# Fitting a nanobody to an iron-containing alcohol dehydrogenase

The site on this iron-containing alcohol dehydrogenase from Limosilactobacillus mucosae mixes oily side chains with glutamines, aspartates and exposed backbone. A binder must cover the oily surface without stranding polar groups away from water. All structures and outcomes here were predicted, not measured.

Target sequence: MKIKMQQPVKVVVEHDLAKSIMEILKLEDKRRVMIVLDQFLMGVPAVQEMIAEIQKNSIEMTIYGDIVPDPPASVINKGAEAMKNFGADCVIAIDGGSCLDSAKGIDIVASNGDSRDILDYVKDESLIHDFKCLISVPTTAGTGSEMSNALVVTDETTREKNAILSDRILSDYALLIPELTLSLPKRQTIASGLDVFSHAAEGYLSNLSSPMADAISERVMFLCANYLA

Starting nanobody: EVQLVESGGGLVQPGGSLRLSCAASDYTVSTYVNGWYRQAPGKGREFVAAIATNGRTEYADSVKGRFTISRDNSKNTVYLQMNSLRAEDTAVYYCAAWRLTGSYSYYWGQGTQVTVSS

Computed backbone of the complex, before any changes:
């Protein structure tokens, strides 16, 4: 297999979601974050810790949880109005694909002034000039949306699926927290720890390309060694 | 003060059914994510089912097809219908709720015992 990696996405593999998010927000000087997440993740302790830490550090936040699989244009457009009205300078997307596609669409519409309808950007990708900082936190490795330049949108009236393919909509960060890549039921019932970390990372890595899997495996081994120190 | 009160637990034979209720006070159940968790002796608390603010549902693999979560807004109550019960379903069942706005608070009930035994 031959893989050509032209990858502006900063891949971060860490154990602690809240700490990692706060480090990124500080580094990027972000103060107003929109969190796009599947509502079921609100029961996950790591997500609860992240939310508490953001609030503790006086970063303004809002949650957009009105998302569905294969996001329709209406869901994206509604989230974009919420992002504009809140004045978000950063989007954190936590999900295995549907939340991330929604977050990309939301960021497109909120960040560009040519239309309030994601479908107009589907018709003319040259209208995409701006994109606010996007931090992707995948919960499954199946789609690879956190590394992708693609977005799929459903037109509700025609039921057609439409795609945007642009390097301008890549995530700025892909934050891999291995315990979050377990199934939703397991994530909500499992206490954090190195054993869970290692098993979750191994599952994620089985779905990546060989060069990326090797790089991430080395980082996981480094984190395990330092965490135990 | 938000309170979640579970009821409907008890002793049931394998293959039997129970319906758990979670009565909520001081909040509207439709504005929260609502869920059910369980804890068997000597084990950690495990996810069972959840219902989102938009009505989507999610289930643990071990209960899919047997358990149904639902919400009755007129009674401000969340339900867990448990069918085809097995000995492995024996646990204390907890109702939970998570807020998506404001304080982003979460709440737990006190639990209700379900025992599946012949």
């Amino acid at each position: 297999m031959k893989i050509k990696m032209q990858q502006p996405v900063k891949v971060v593999v860490e154990h602690d979601l809240a700490k990692s998010i706060m480090e990124i927000l500080k580094l990027e000087d972000k103060r107003r974050v929109m969190i796009v997440l599947d509502q079921f993740l609100m029961g996950v302790p790591a997500v609860q810790e992240m939310i508490a830490e953001i609030q503790k550090n006086s970063i303004e936040m809002t949650i957009y949880g009105d998302i569905v699989p294969d996001p329709p244009a209406s869901v994206i457009n509604k989230g974009a109005e919420a992002m504009k009205n809140f004045g978000a300078d950063c989007v954190i997307a936590i999900d295995g694909g549907s939340c991330l596609d929604s977050a990309k669409g939301i960021d497109i519409v909120a960040s560009n002034g040519d239309s309030r309808d994601i479908l107009d950007y589907v018709k003319d990708e040259s209208l995409i000039h701006d994109f606010k900082c996007l931090i992707s936190v995948p919960t499954t490795a199946g789609t690879g949306s956190e590394m992708s330049n693609a977005l799929v949108v459903t037109d509700e009236t025609t039921r057609e699926k439409n795609a945007i393919l642009s390097d301008r909509i890549l995530s700025d960060y892909a934050l891999l927290i291995p315990e979050l890549t377990l199934s939703l039921p397991k994530r909500q019932t499992i206490a954090s720890g190195l054993d869970v970390f290692s098993h979750a990372a191994e599952g994620y890595l089985s779905n990546l390309s060989s060069p990326m899997a090797d790089a991430i495996s080395e980082r996981v081994m480094f984190l395990c060694a330092n965490y135990l120190a | 003060e938000v309170q979640l009160v579970e009821s409907g637990g008890g002793l049931v034979q394998p293959g039997g059914s129970l319906r758990l209720s979670c009565a909520a006070s001081d909040y509207t159940v439709s504005t929260y994510v609502n869920g059910w968790y369980r804890q068997a002796p000597g084990k950690g608390r495990e996810f069972v089912a959840a219902i989102a603010t938009n009505g989507r549902t999610e289930y643990a693999d071990s209960v899919k097809g047997r358990f149904t979560i639902s919400r009755d807004n007129s009674k401000n109550t969340v339900y867990l219908q448990m069918n085809s019960l097995r000995a492995e379903d024996t646990a204390v069942y907890y109702c939970a709720a998570w807020r998506l706005t404001g304080s982003y608070s979460y709440y737990w009930g006190q639990g209700t015992q379900v025992t599946v035994s012949s």

Numbering is sequential along each chain, not an antibody scheme, and residues belong to the binder unless marked as the target's.

Initially, the CDR2 loop surrounded target Q39 and F40, CDR3 reached from target M42 to the strand bearing target M61 and I63, and the framework rested against target P185 and Q188. A script chose the mutations, applying each set to the best design so far, called the reference.

## Trial 1: T53->S/W98->F/Y104->F

The T53->S/W98->F/Y104->F variant's affinity was estimated to be lower than the reference's. S53 kept its hydrogen bonds to target Q39 but lost its packing there. In CDR3, the phenylalanines could not donate the hydrogen bonds that W98 and Y104 had made to the target backbone at M42 and M61. No single loss could be blamed.

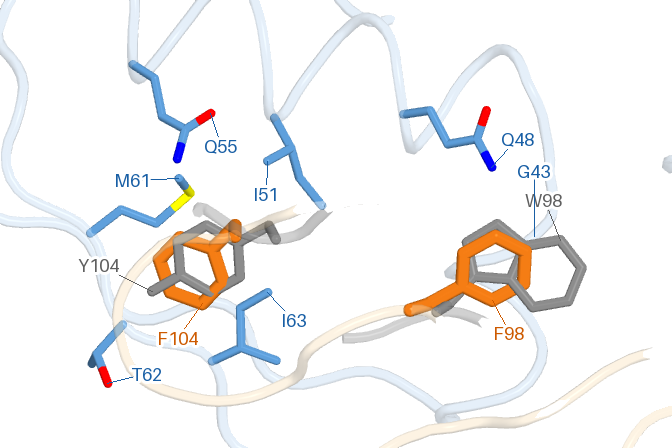
Y104->F and W98->F near target G43, I51 and M61, with old side chains gray, new ones orange and target residues blue. The close-ups each come from a single predicted structure, whose polar contacts are dashed; only those that persist from model to model count as bonds in the text.

## Trial 2: R56->K/Y104->L

With R56->K/Y104->L introduced, binding was predicted to weaken greatly. R56 in CDR2 had formed a salt bridge with target D38 and leaned on target F40. The variant could not be placed reliably. Lysine kept the charge, so losing a flat guanidinium group or aromatic ring may have mattered.

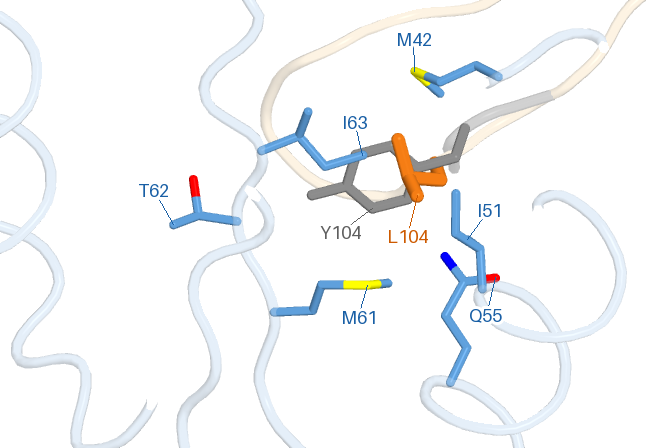
Y104->L beside target I51, M61 and I63.

## Trial 3: N54->D/R56->V/G102->R

Next came N54->D/R56->V/G102->R, which sharply worsened predicted binding and left no dependable pose. N54 and G102 had only grazed target D66 and Q55, respectively. Removing the R56 salt bridge and putting an acid near target D66 plausibly suited this acidic patch poorly.

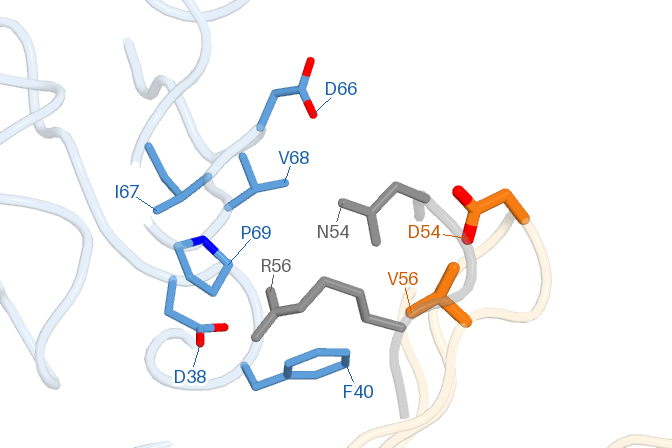
R56->V and N54->D near target D38, F40 and D66.

## Trial 4: E58->I/W98->Y

The computed consequence of E58->I/W98->Y was much weaker binding. I58 in CDR2 still touched target F40 but lost target L184, while Y98 packed without tryptophan's hydrogen bond. The binder shifted, and framework F47 left target P185 and Q188, suggesting that the damage spread beyond the mutated positions.

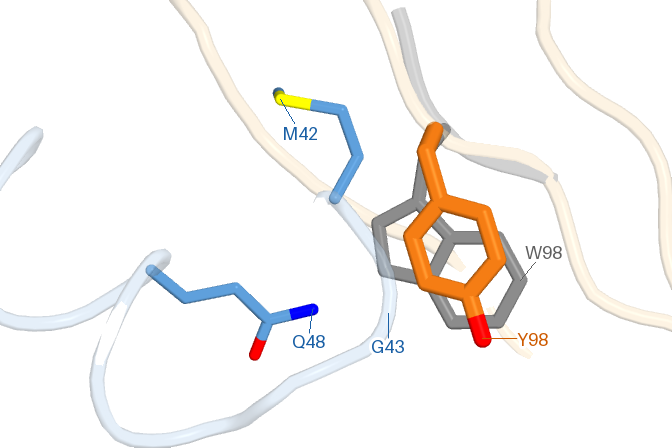
W98->Y beside target M42, G43 and Q48.

## Trial 5: R99->H/S103->G/Y104->F

In the R99->H/S103->G/Y104->F variant, the modelled hold on the target was weaker. R99 and S103 had made only glancing contacts. F104 kept its packing and reached target Q55, but positions 98 and 104 both lost their hydrogen bonds to the target backbone, perhaps because CDR3 sat differently.

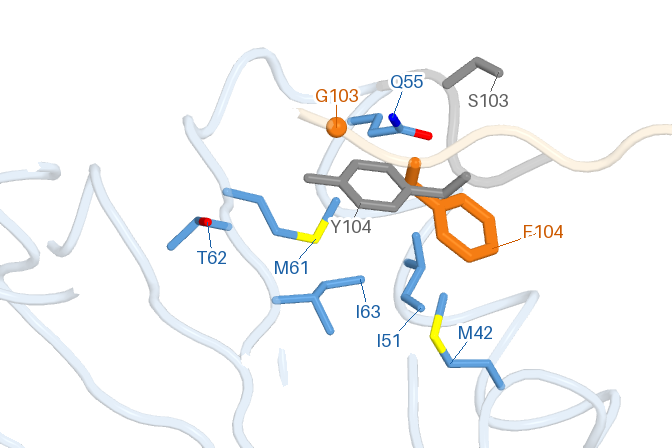
Y104->F and S103->G near target Q55 and M61.

## Trial 6: A50->V/A52->S

Against the reference, A50->V/A52->S had far lower predicted affinity. Both CDR2 alanines had lain against target F40; V50 still did, but S52 touched only target Q39. Despite new contacts from R56 and Y104, F47 lost its packing and E58 lost target L184. Extra bulk may have levered that side away.

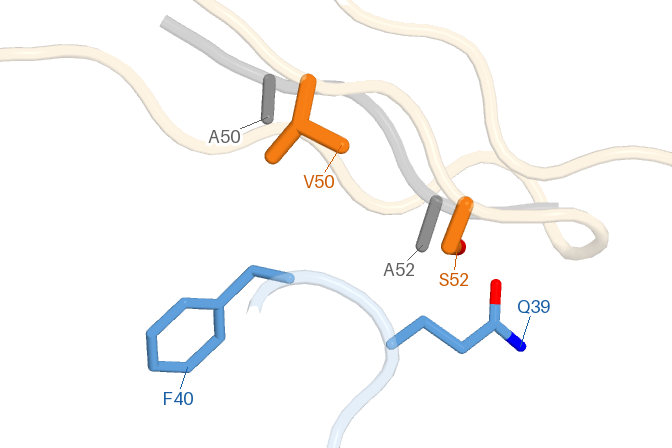
A52->S and A50->V beside target Q39 and F40.

## Trial 7: V33->L/Y104->L/Y106->L

Affinity for the V33->L/Y104->L/Y106->L variant was estimated to be far below the reference's. V33 in CDR1 had touched target Q39, and Y106 target Q48. No credible pose emerged, though two leucines may have replaced the broad CDR3 rings poorly.

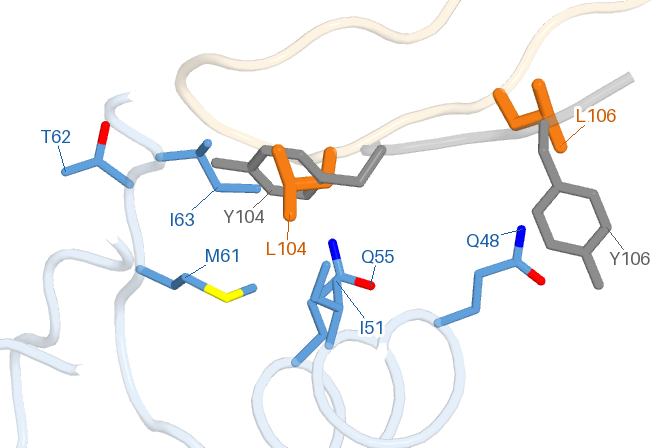
Y104->L and Y106->L near target Q48, I51 and M61.

## Trial 8: T53->Y/Y104->L

Once T53->Y/Y104->L was introduced, binding was expected to weaken severely, and the binder's placement became uncertain. Tyrosine may have crowded target Q39, where threonine had fitted. Y104->L had now accompanied three large setbacks, although never alone.

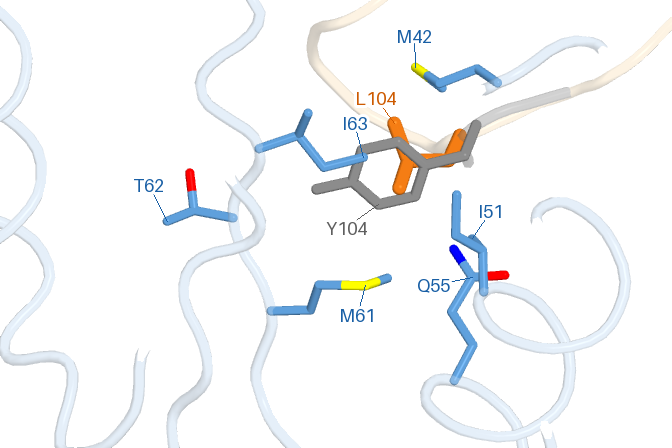
Y104->L beside target M42, I51 and I63.

## Trial 9: Y32->M/W98->F

Consider Y32->M/W98->F, which improved predicted binding and became the reference. Position 32 in CDR1 had no stable target contact before or after. F98 still covered target M42 and G43 but lacked tryptophan's hydrogen bond, so that bond appeared dispensable. The contacts did not explain the gain.

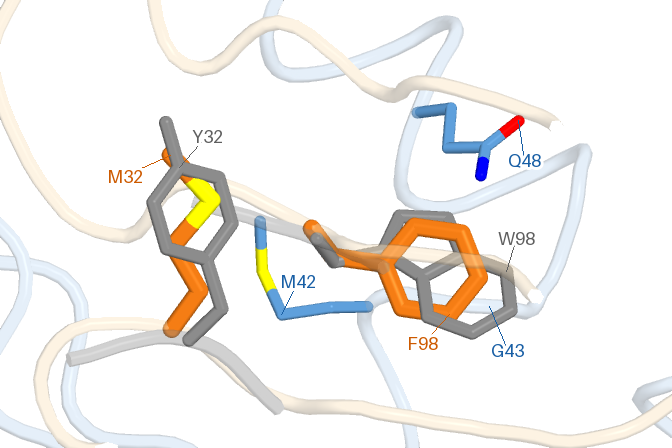
W98->F and Y32->M, with target M42, G43 and Q48.

## Trial 10: T57->G/F98->K/Y104->N

The predicted consequence of T57->G/F98->K/Y104->N was greatly weakened binding, with no trustworthy pose. T57 had merely brushed target F40, whereas the two rings had covered target M42, I51, M61 and I63. Charged and polar replacements probably matched that oily surface badly.

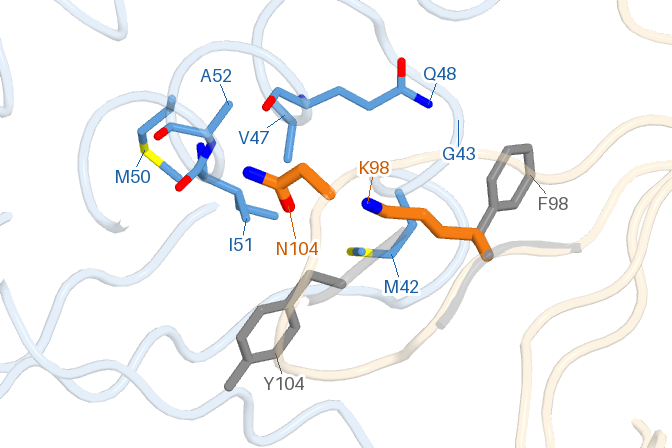
Y104->N and F98->K, overlaid on the earlier pose, near target M42, G43 and I51.

## Trial 11: E58->K/G102->P

In the E58->K/G102->P variant, the computed grip was weaker. K58 kept target F40 but lost target L184, as isoleucine had, hinting that glutamate fitted better. P102 made no lasting contact, while L100 gained target I63 and Y104 lost its hydrogen bond. The two mutations' effects could not be separated.

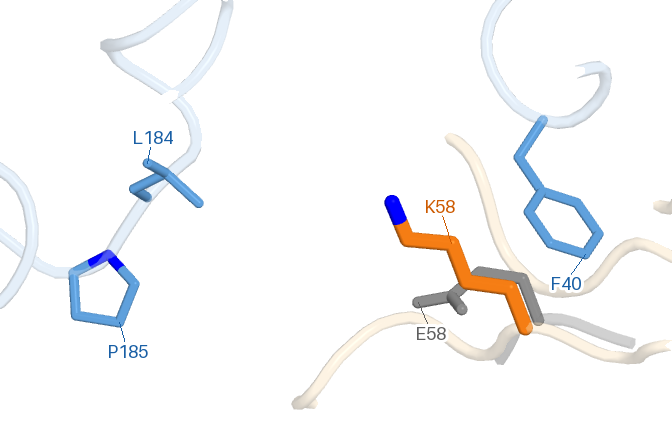
E58->K beside target F40, L184 and P185.

## Trial 12: A52->Q/S103->Y

Relative to the reference, A52->Q/S103->Y had much lower predicted affinity and no reliable pose. A52 had nestled against target Q39 and F40, where glutamine may have lacked room. S103 had only skimmed target Q55, but a ring there could also have interfered.

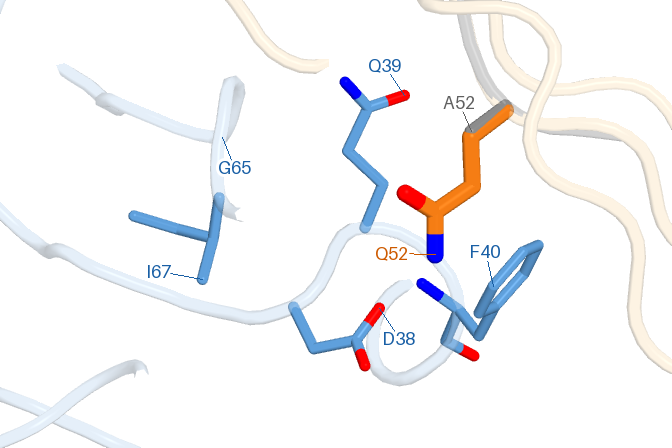
A52->Q, overlaid on the earlier pose, near target Q39 and F40.

## Trial 13: F98->W/T101->G/G102->P

The F98->W/T101->G/G102->P variant's affinity was estimated to be higher, making it the new reference. T101 had made no steady contact, but G101 formed a backbone-to-backbone hydrogen bond with target I63. Glycine's flexibility beside proline's rigidity may have let CDR3 meet the strand, although no mutation was isolated.

W98 packed as F98 had, and P102 grazed target M61 and T62. L100 gained target I63 and Y104 gained target M42, while Y104's hydrogen bond and Y106's contact with target Q48 disappeared.

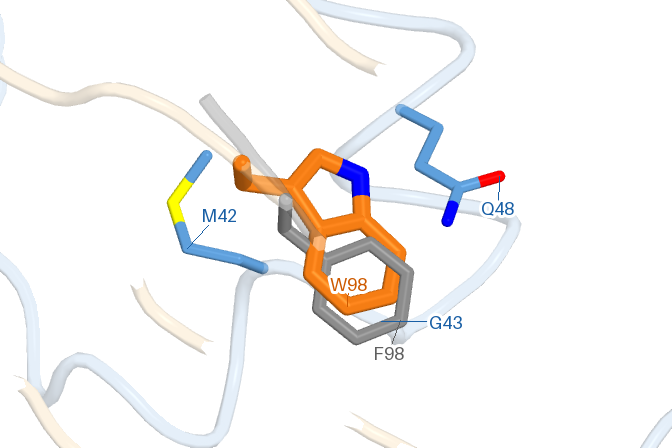
F98->W beside target M42, G43 and Q48.

## Trial 14: A52->F/Y59->N/W98->V

Introducing A52->F/Y59->N/W98->V was predicted to weaken binding greatly, leaving the pose unresolved. Y59 had scarcely reached target P185. Crowding at position 52 and less coverage of target M42 and G43 by valine were plausible causes.

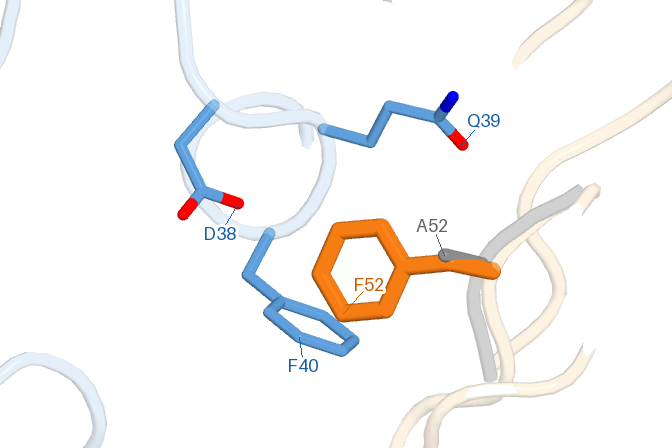
A52->F, overlaid on the earlier pose, near target D38, Q39 and F40.

## Trial 15: I51->L/A52->L/T53->I

Then came I51->L/A52->L/T53->I, which worsened modelled binding. L51 lost a faint contact with target F40, and L52 kept alanine's partners. Lacking a hydroxyl, I53 retained only the backbone hydrogen bond and packing with target Q39, while R56 slipped off target F40. Either change could have contributed.

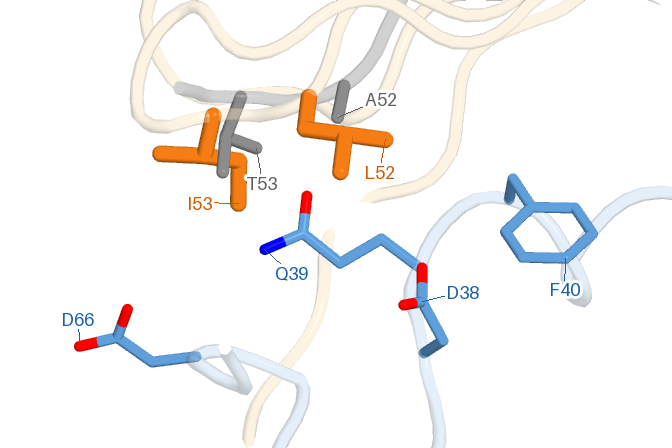
A52->L and T53->I beside target Q39 and F40.

## Trial 16: L100->Y/Y104->F

The expected consequence of L100->Y/Y104->F was much weaker binding. Y100 added hydrogen bonds to target Q39 and D66, and others appeared elsewhere, but F104 lost target M61 and I63, and T53 stopped packing against target Q39. The new bonds apparently did not repay the disturbed fit.

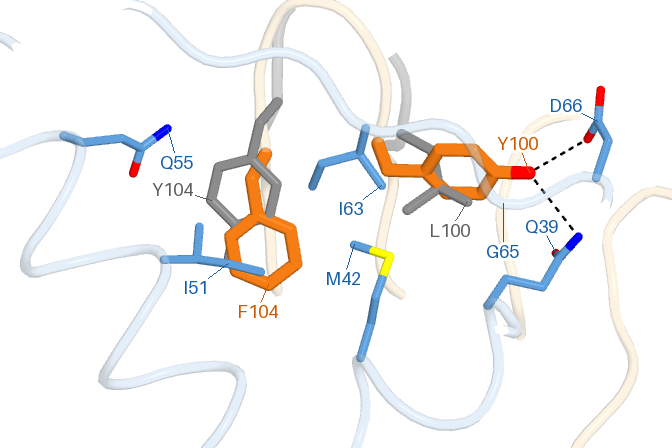
L100->Y and Y104->F near target Q39, I63 and D66.

## Trial 17: T53->Q/L100->V/P102->S

In the T53->Q/L100->V/P102->S variant, the predicted hold was far weaker. Q53 still hydrogen-bonded to target Q39 but lost the backbone bond, and positions 52, 53 and 100 all stopped packing there. S102 remained peripheral. Loosening around target Q39 probably outweighed new contacts from V33 and W98.

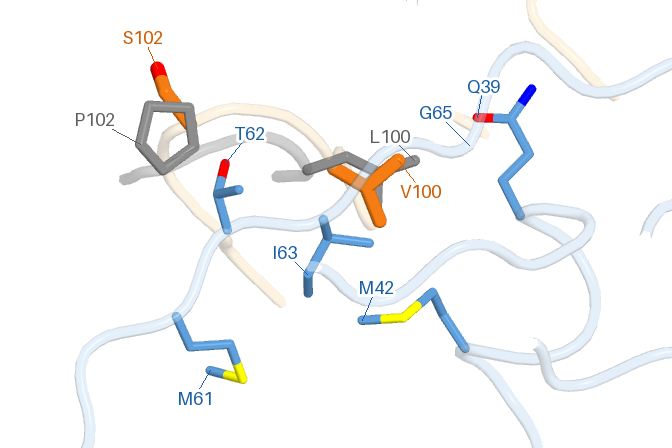
L100->V and P102->S near target Q39, M42 and I63.

## The resulting design and what this target wants

The best design came from trial 13 and carried Y32->M/T101->G/G102->P relative to the start. It was predicted to bind far better than the starting nanobody, with a confidently modelled interface.

Final sequence: EVQLVESGGGLVQPGGSLRLSCAASDYTVSTMVNGWYRQAPGKGREFVAAIATNGRTEYADSVKGRFTISRDNSKNTVYLQMNSLRAEDTAVYYCAAWRLGPSYSYYWGQGTQVTVSS

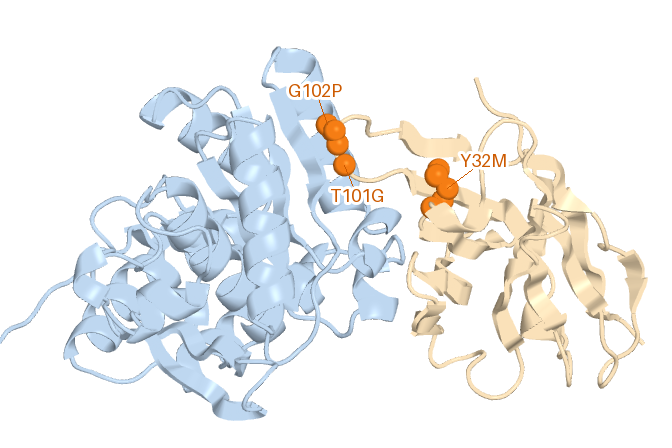
The final complex, with the target pale blue, the binder pale orange and side chains differing from the start as orange spheres.

The predictions favored a snug CDR2 around target Q39 and F40: small alanines at 50 and 52, a hydrogen-bonding threonine at 53, arginine at 56 facing target D38, and glutamate at 58 reaching target L184. They also favored keeping framework F47 against target P185 and Q188.

In CDR3, they favored tryptophan or phenylalanine at 98, leucine at 100 and tyrosine at 104 over the oily patch, with glycine and proline at 101 and 102 beside the target strand. M32 was retained without an evident interface role.

They disfavored variants that enlarged the CDR2 alanines, replaced the CDR3 rings with non-aromatic side chains, or traded established packing for extra side-chain hydrogen bonds. Because mutations always came in groups, each positional preference remained an inference.